A binder for this site on the anti-sigma factor antagonist from Planctomycetia must handle mixed chemistry at close quarters. Acidic loop residues lie beside arginines and hydrophobic side chains on the adjoining helices, so a group that complements one neighbour may repel another.

The target sequence is: MQVNVEQFGDVAVARVEADYLDASNEEDLRRELAPTLASFRKIVLDLGRIQFMDSRGCGVILSCLKQLAGAGGDLKLCRPTPPVRSVFTMIRLHKICEILDTAEEAVRAFQTGT

The starting binder is a nanobody with this sequence: QVQLVESGGGLVQSGDSLRLSCTASGRISDFNGVGWYRQAPGKRRELVADIQPGLPPRYADSVKGRFTISRDNTKDTVYLQMNSLKPEDTAVYYCNAYNLRLDKDYWGKGTQVTVSS

Computed backbone of the complex, before any changes:
Amino acid sequence: MQVNVEQFGDVAVARVEADYLDASNEEDLRRELAPTLASFRKIVLDLGRIQFMDSRGCGVILSCLKQLAGAGGDLKLCRPTPPVRSVFTMIRLHKICEILDTAEEAVRAFQTGT
Amino acid sequence: QVQLVESGGGLVQSGDSLRLSCTASGRISDFNGVGWYRQAPGKRRELVADIQPGLPPRYADSVKGRFTISRDNTKDTVYLQMNSLKPEDTAVYYCNAYNLRLDKDYWGKGTQVTVSS
């Protein structure tokens, strides 16, 4: 699994280059995100290619949010597909993590609402 | 702390069946995923089958139609019925339970399944 990271000021946008996120690849995602989590306090996770996500995929997202919150930062998500958005609603992720339609909106939310 | 104990592994011939059992020391209904993984020599541990709330049972493509996962919440036990076994099914089979809130996996010690040709 590949993660493409772009930097916009002090915000990192990490795009997950996979069609699904589940038990088969969630450890790979944890490994690929570790450098970005160590270097940035403001991270946008772009999920636009993910068509399926299970509880282990949600676990990676919650772990990232917990780590960033502990460091005084935050995680925002963008471009969830309809099935992924349904999972986020079921676990009520939207109550603790901002979910936006585009990466640009998410970066802007950090720049204006920080 | 939750402990998982597997049983039912063994040496069988190609075409045979085995039923694996995994008993949890806690309630398996409290987990966000329960299932079976396997690891063959020199390979990564891979998902075989699992059960997650809100999803149908999931199977690896290599075992679909041959393996069936089920659970008995009253006995806190997960089963894997393995039919039409092949030599490529040879592996150590691990029971797994996942807690989403803690982001924590619980693993059994594994049970060996060996399928001879």

Residues are numbered sequentially along each chain, without an antibody scheme. All structures and outcomes here are computed predictions, untested by experiment.

In the starting model, the binder's CDR2 meets target D22, F52, D54 and S55, while its CDR3 lies along the helix carrying target R56 and reaches target R30. Each trial modifies the incumbent, the best design so far, and is judged against it. Substitutions carry forward only when they improve on it.

The first trial is F31L in CDR1, which, as far as predicted binding goes, is strongly detrimental. Binder F31 has no consistent contact with the target, yet the leucine variant cannot be placed reliably. The contacts do not explain this, though the ring may support the shape of its own loop.

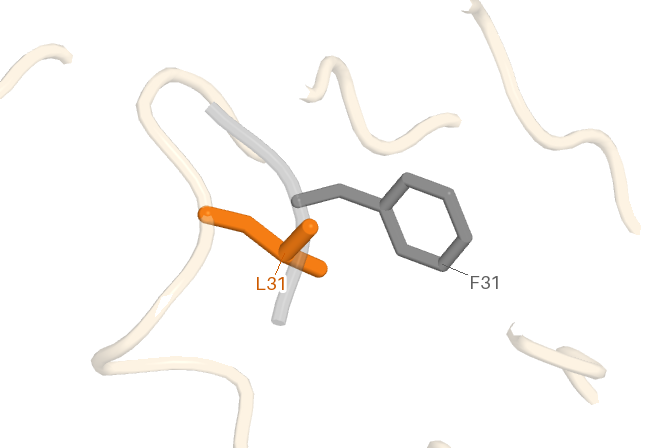
F31L has no target residue near enough to draw; close-ups show the old side chain in gray, the new one in orange and target residues in blue. In every panel, a dashed line is a polar contact in that particular model; the discussion ignores those that don't recur across predictions.

R101E in CDR3 appears inconsequential for predicted binding. The arginine has no steady partner, and the glutamate only grazes target K66. Tolerance of a charge reversal suggests a position at the fringe of the interface. The incumbent keeps its arginine.

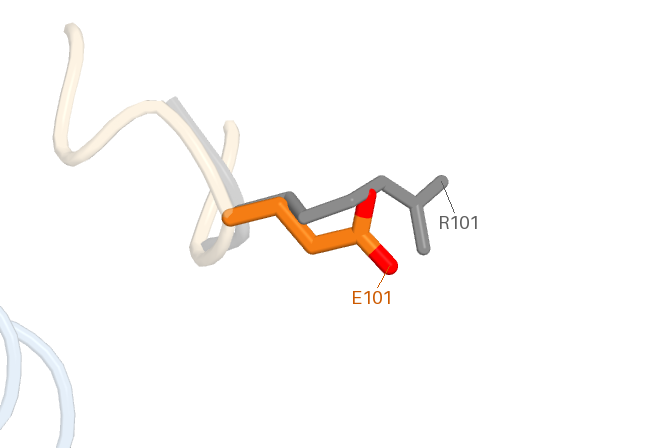
R101E is shown with no target residue close enough to include.

Upon N96E in CDR3, the complex is expected to form far less readily. Binder N96 hydrogen-bonds to target R56. Glutamate could in principle make that a salt bridge, but the variant finds no dependable binding mode. Its extra length or charge may fit poorly where the short amide sits.

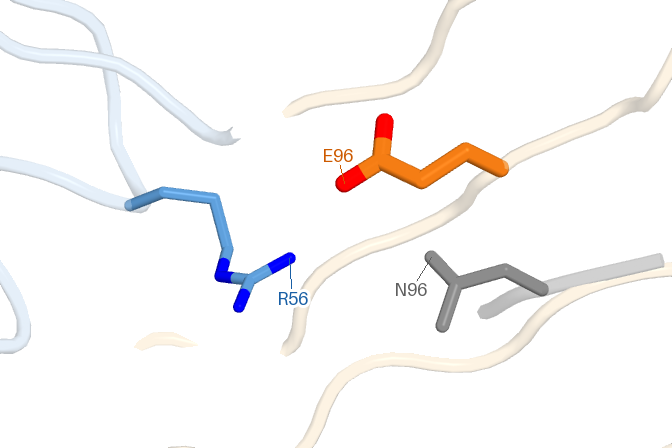
N96E is shown beside target R56.

For modelled binding, L55E in CDR2 together with D105E in CDR3 is highly detrimental. In the incumbent, binder L55 rests against target F52 and binder D105 forms a salt bridge with target R56. The variant's placement is uncertain. Charging a hydrophobic contact is a plausible cause, but its effect cannot be separated from that of lengthening the acid.

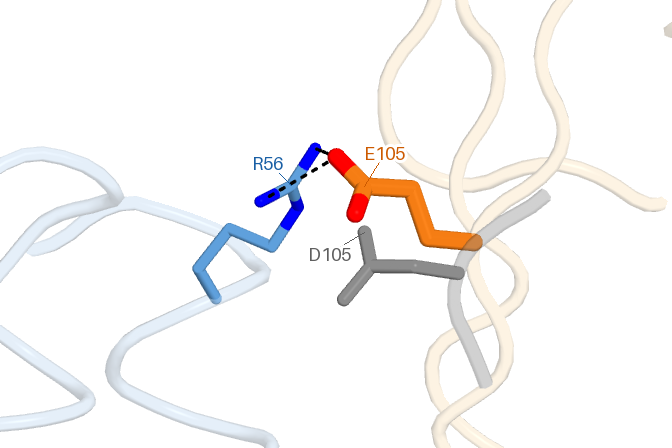
D105E is shown beside target R56.

L100Y in CDR3 appears very harmful to predicted binding. Binder L100 lies against target C58 and L62 on the helix, and with tyrosine no convincing complex emerges. A larger, rigid ring with a polar tip probably suits this nonpolar patch less well than leucine does.

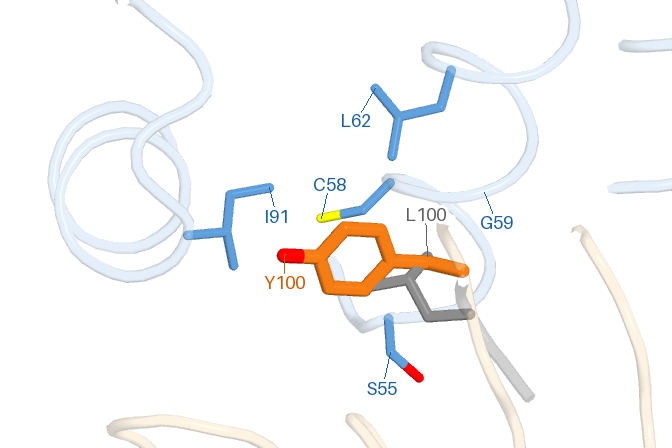
L100Y is shown among target S55, C58, G59, L62 and I91.

With Q52S in CDR2, the complex is predicted to form much less readily. Binder Q52 hydrogen-bonds to target D54 and to the side chain and backbone of target S55. The serine variant has no well-defined position on the target, which suggests that a small hydroxyl cannot sustain this polar network.

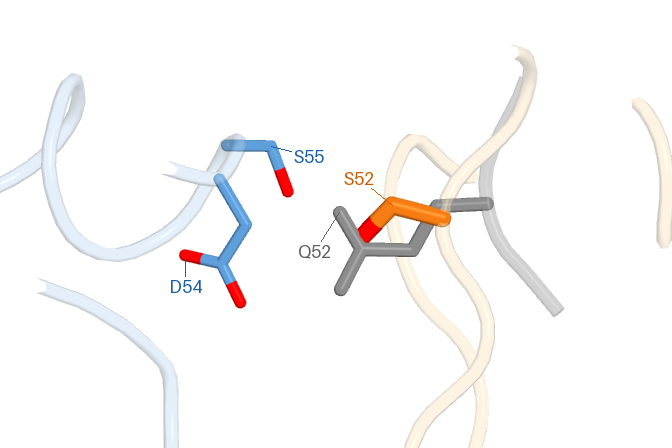
Q52S is shown with target D54 and S55.

As far as computed binding goes, Y98M in CDR3 is strongly detrimental. Binder Y98 lies against target S55 and R56, and methionine leaves the binding geometry unresolved. A flexible chain may be a poor replacement for a flat aromatic face, which is a common partner for arginine.

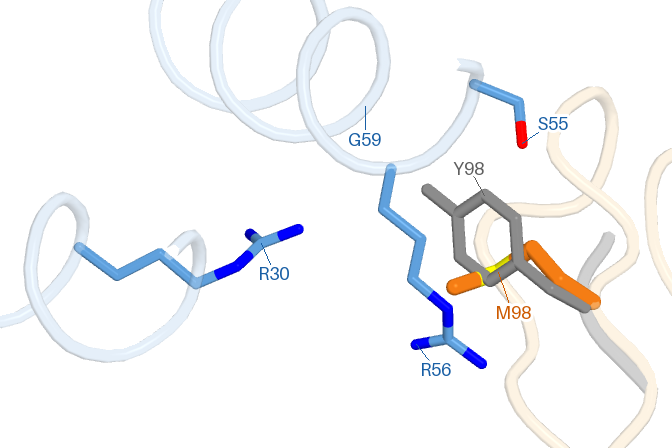
Y98M is overlaid on the earlier pose, with target R30, S55, R56 and G59.

G33A in CDR1 appears beneficial to predicted binding. The glycine has no steady target contact, whereas alanine lightly touches target S55, and neighbouring binder N32 loses its backbone hydrogen bond to that serine. This exchange hardly accounts for the gain; the methyl group may help by restricting the backbone. The G33A design becomes the incumbent.

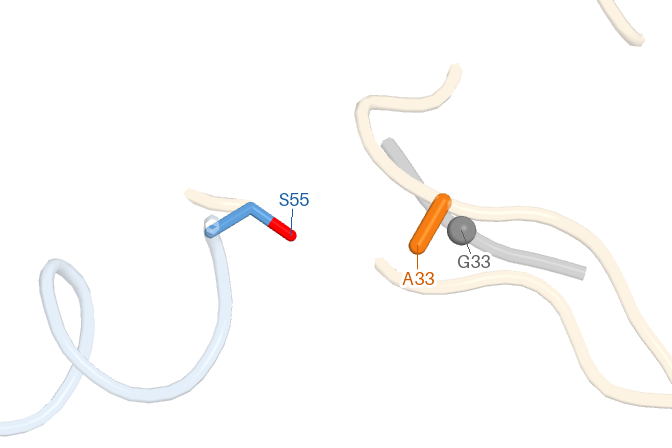
G33A is shown beside target S55.

Upon Y98R, the complex is expected to form far less readily. The incumbent's tyrosine lies against target R56, and the arginine variant cannot be positioned with confidence. Repulsion between the arginines may contribute, but neutral methionine also fares badly, so loss of the ring is the likelier common cause.

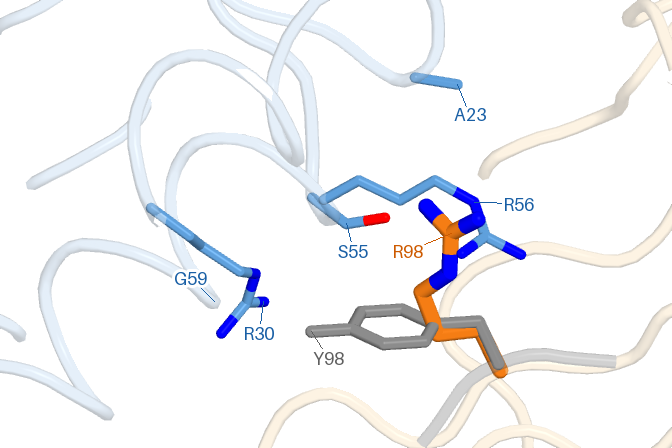
Y98R is overlaid on the earlier pose, with target A23, R30, S55, R56 and G59.

In terms of predicted binding, R58H in CDR2 with D105S in CDR3 is beneficial. Binder R58 gives up salt bridges to target D22 and D54, and the histidine only skims target D22, A23 and S24. At binder position 105, the salt bridge to target R56 becomes a marginal contact. Meanwhile, binder A33 and framework Y37 settle against target R56, and framework R44 against target R31. The new packing may outweigh the lost ion pairs, though neither substitution can be credited alone. Both join G33A in the incumbent.

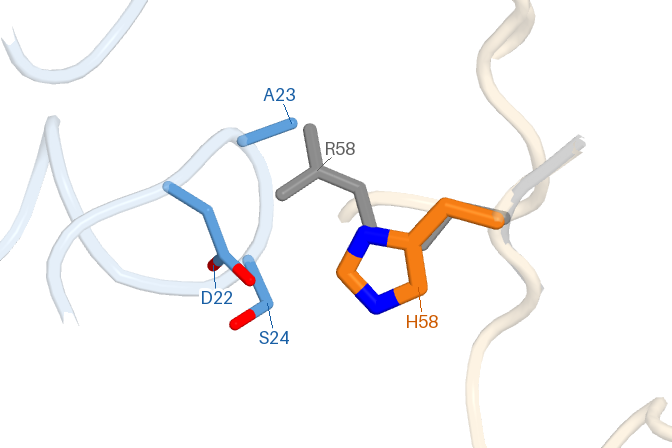
R58H is shown with target D22, A23 and S24, the old binder overlaid on the new pose.

Q52D appears highly beneficial to modelled binding. The aspartate keeps the hydrogen bonds to the side chain and backbone of target S55 but drops glutamine's contacts with target D54, and the binder shifts. Binder A33 and Y37 leave target R56: A33 now meets target D54 and hydrogen-bonds through its backbone to target S55, while Y37 meets target D22. An acid so near target D54 might seem unfavourable, but a short carboxylate is a good acceptor for hydroxyl and backbone NH groups, and may allow a closer fit. Q52D is carried forward.

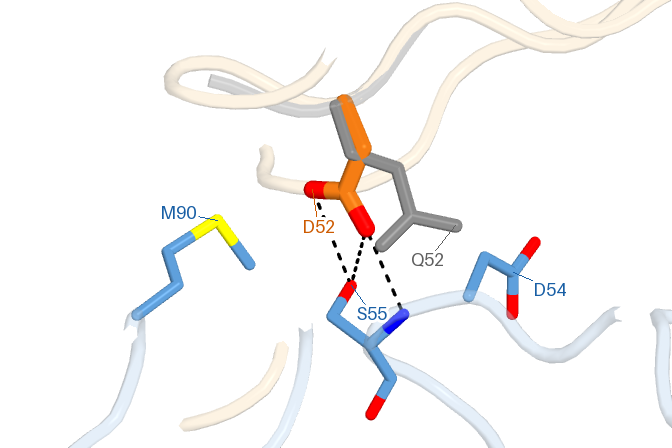
Q52D is shown with target D54, S55 and M90, the old binder overlaid on the new pose.

With Y98T, the complex is predicted to form much less readily. Binder Y98 covers target S55 and R56 in the shifted incumbent, and threonine yields no trustworthy arrangement. Flexible, charged and now small polar replacements all fall short, which points to a need for tyrosine's broad ring.

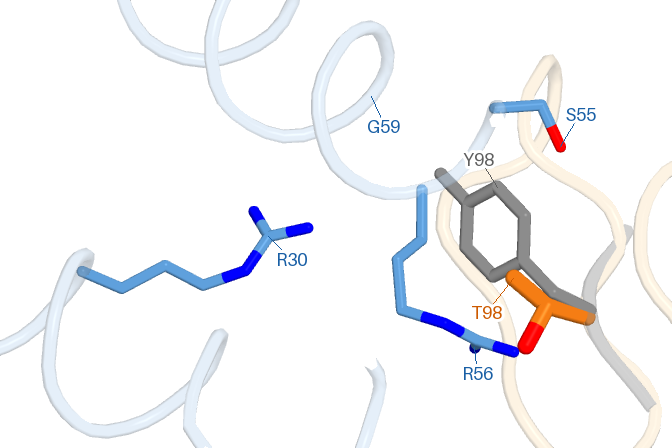
Y98T is overlaid on the earlier pose, with target R30, S55, R56 and G59.

As far as predicted binding goes, D50N in CDR2 is detrimental. Binder D50 contacts target F52 and D54, despite sharing the latter's charge. Asparagine removes that repulsion but instead meets target A23 and hydrogen-bonds to target R56. The binder moves, losing the contacts of its A33 with target D54 and S55 and of its Y37 with target D22. A new salt bridge from binder R45 to target E27 apparently does not compensate.

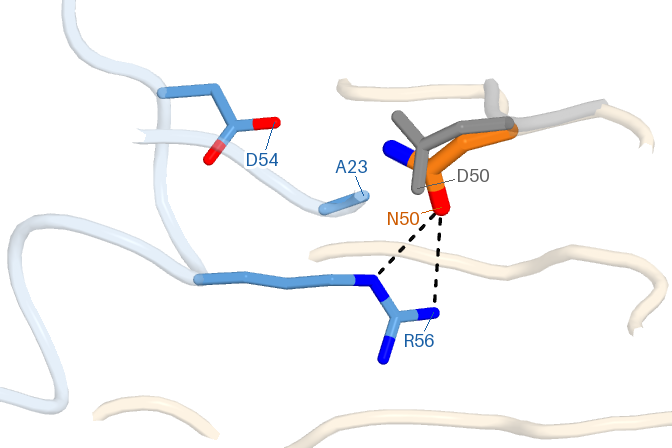
D50N is shown with target A23, D54 and R56, the old binder overlaid on the new pose.

L55A appears severely detrimental to computed binding. In the incumbent, binder L55 now sits against target S86, V87 and M90. Alanine contacts target F52 instead, in a displaced pose where binder A33 again loses target D54 and S55, and binder Y37 loses target D22. Leucine's reach to this largely hydrophobic helical patch probably helps hold the whole binder in register.

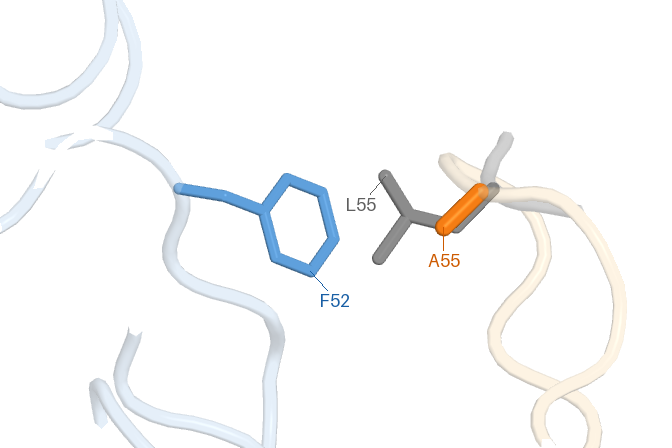
L55A is shown with target F52, the old binder overlaid on the new pose.

Upon D50L, the complex is expected to form about as readily as before. Leucine stays against target D54 without the like charge but loses target F52, while binder D52 gains packing with target S55. The acid at binder position 50 thus seems dispensable, and asparagine's penalty may come from its new partners and the accompanying shift. The incumbent retains D50.

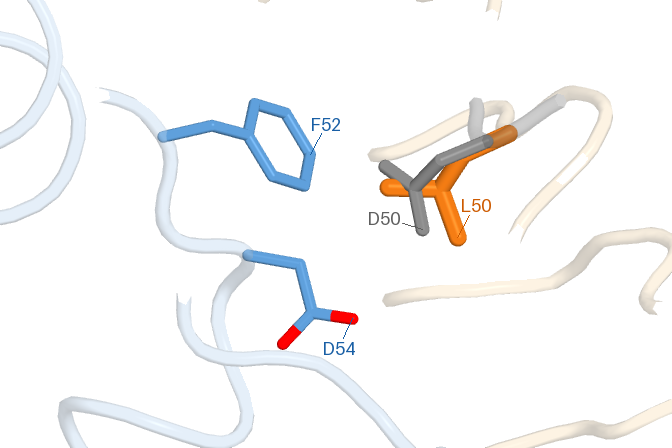
D50L is shown with target F52 and D54.

For predicted binding, G54S in CDR2 with D103W in CDR3 is strongly detrimental. Binder G54 only brushes target M90, whereas binder D103 forms a salt bridge with target R30. The variant cannot be placed reliably. Trading that ion pair for a bulky indole could be responsible, but so could losing glycine's backbone freedom.

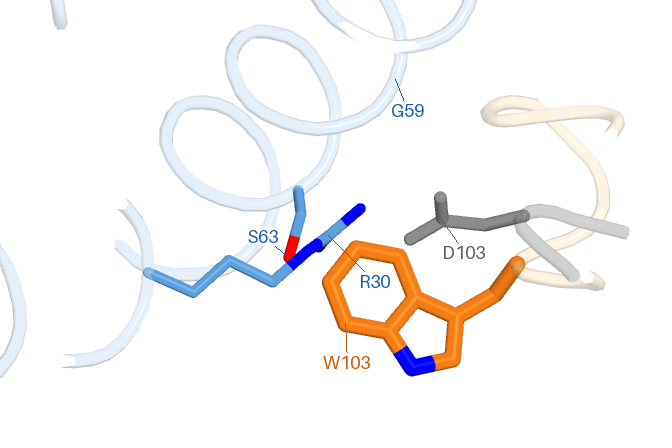
D103W is overlaid on the earlier pose, with target R30, G59 and S63.

G54Y appears detrimental to modelled binding. Tyrosine turns glycine's faint contact into packing against target M90 and I91, and binder N96 gains a backbone hydrogen bond to target R56. However, binder A33 loses target D54 and S55, and framework L47 loses target D22. The added hydrophobic contact seems to come at the expense of a more useful fit elsewhere.

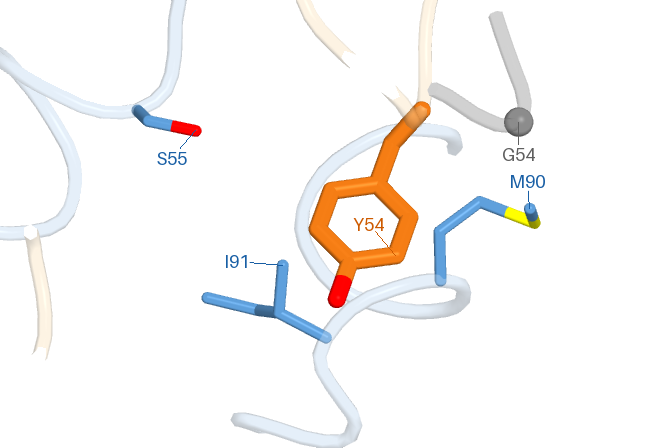
G54Y is shown with target S55, M90 and I91.

With A33S and the reversion H58R, the complex is predicted to form less readily. The serine hydrogen-bonds to target R56 in place of alanine's contacts with target D54 and S55. The arginine keeps histidine's contact with target F52 and restores a salt bridge to target D22. The pose shifts, taking binder Y37 off target D22 and A23 and bringing binder D52 near the like charge of target D54. This rearrangement may explain the loss, which cannot be assigned to either substitution alone.

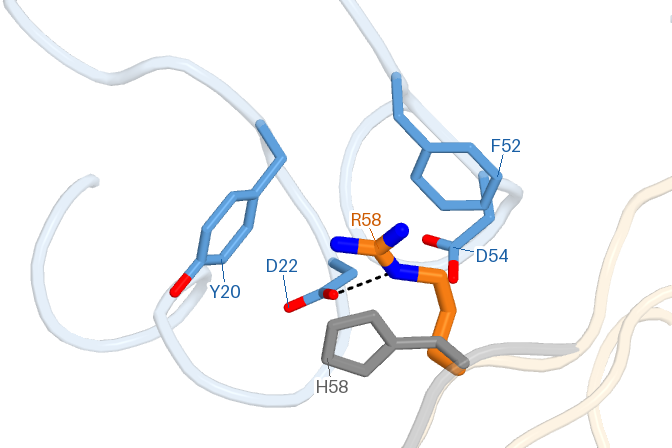
H58R is shown with target Y20, D22, F52 and D54, the old binder overlaid on the new pose.

The best design overall carries G33A, Q52D, R58H and D105S. It is predicted to bind far better than the starting nanobody, and its interface is modelled with confidence.

Its sequence is: QVQLVESGGGLVQSGDSLRLSCTASGRISDFNAVGWYRQAPGKRRELVADIDPGLPPHYADSVKGRFTISRDNTKDTVYLQMNSLKPEDTAVYYCNAYNLRLDKSYWGKGTQVTVSS

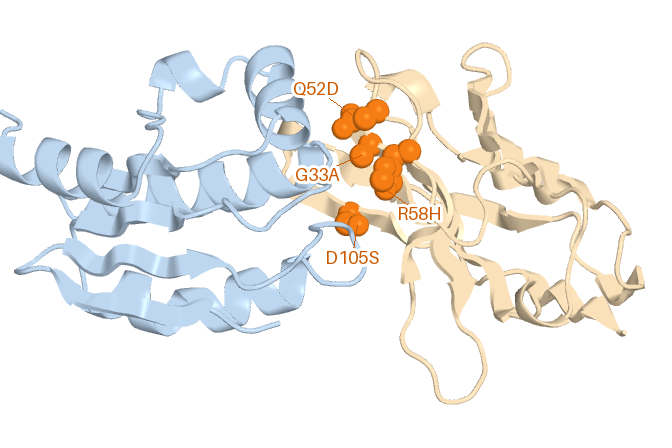
The final complex has the target in pale blue and the binder in pale orange, with side chains that differ from the start as orange spheres.

The predictions favor a binder fitted closely around target S55 and R56. At target S55, this means a short hydrogen-bond acceptor, binder D52, together with a small residue, binder A33, whose backbone also bonds to the serine. At target R56, it means the compact amide of binder N96 and the aromatic ring of binder Y98. Leucines suit the hydrophobic patches, with binder L55 against target S86, V87 and M90, and binder L100 against target C58 and I91. Binder Y37, L47, H58 and W107 together cover target D22 to S24 and F52, while salt bridges join binder D103 to target R30 and binder R44 to target D28, although no trial isolates these contributions.

On the binder, the models tolerate leucine at 50 and glutamate at 101. They disfavor replacing Y98 with a nonaromatic residue, reducing F31 or L55, and placing asparagine at 50, serine at 52, glutamate at 96 or tyrosine at 54 or 100. They also favor preserving the fit of binder A33 at target D54 and S55 over gaining a salt bridge or hydrophobic contact that displaces it.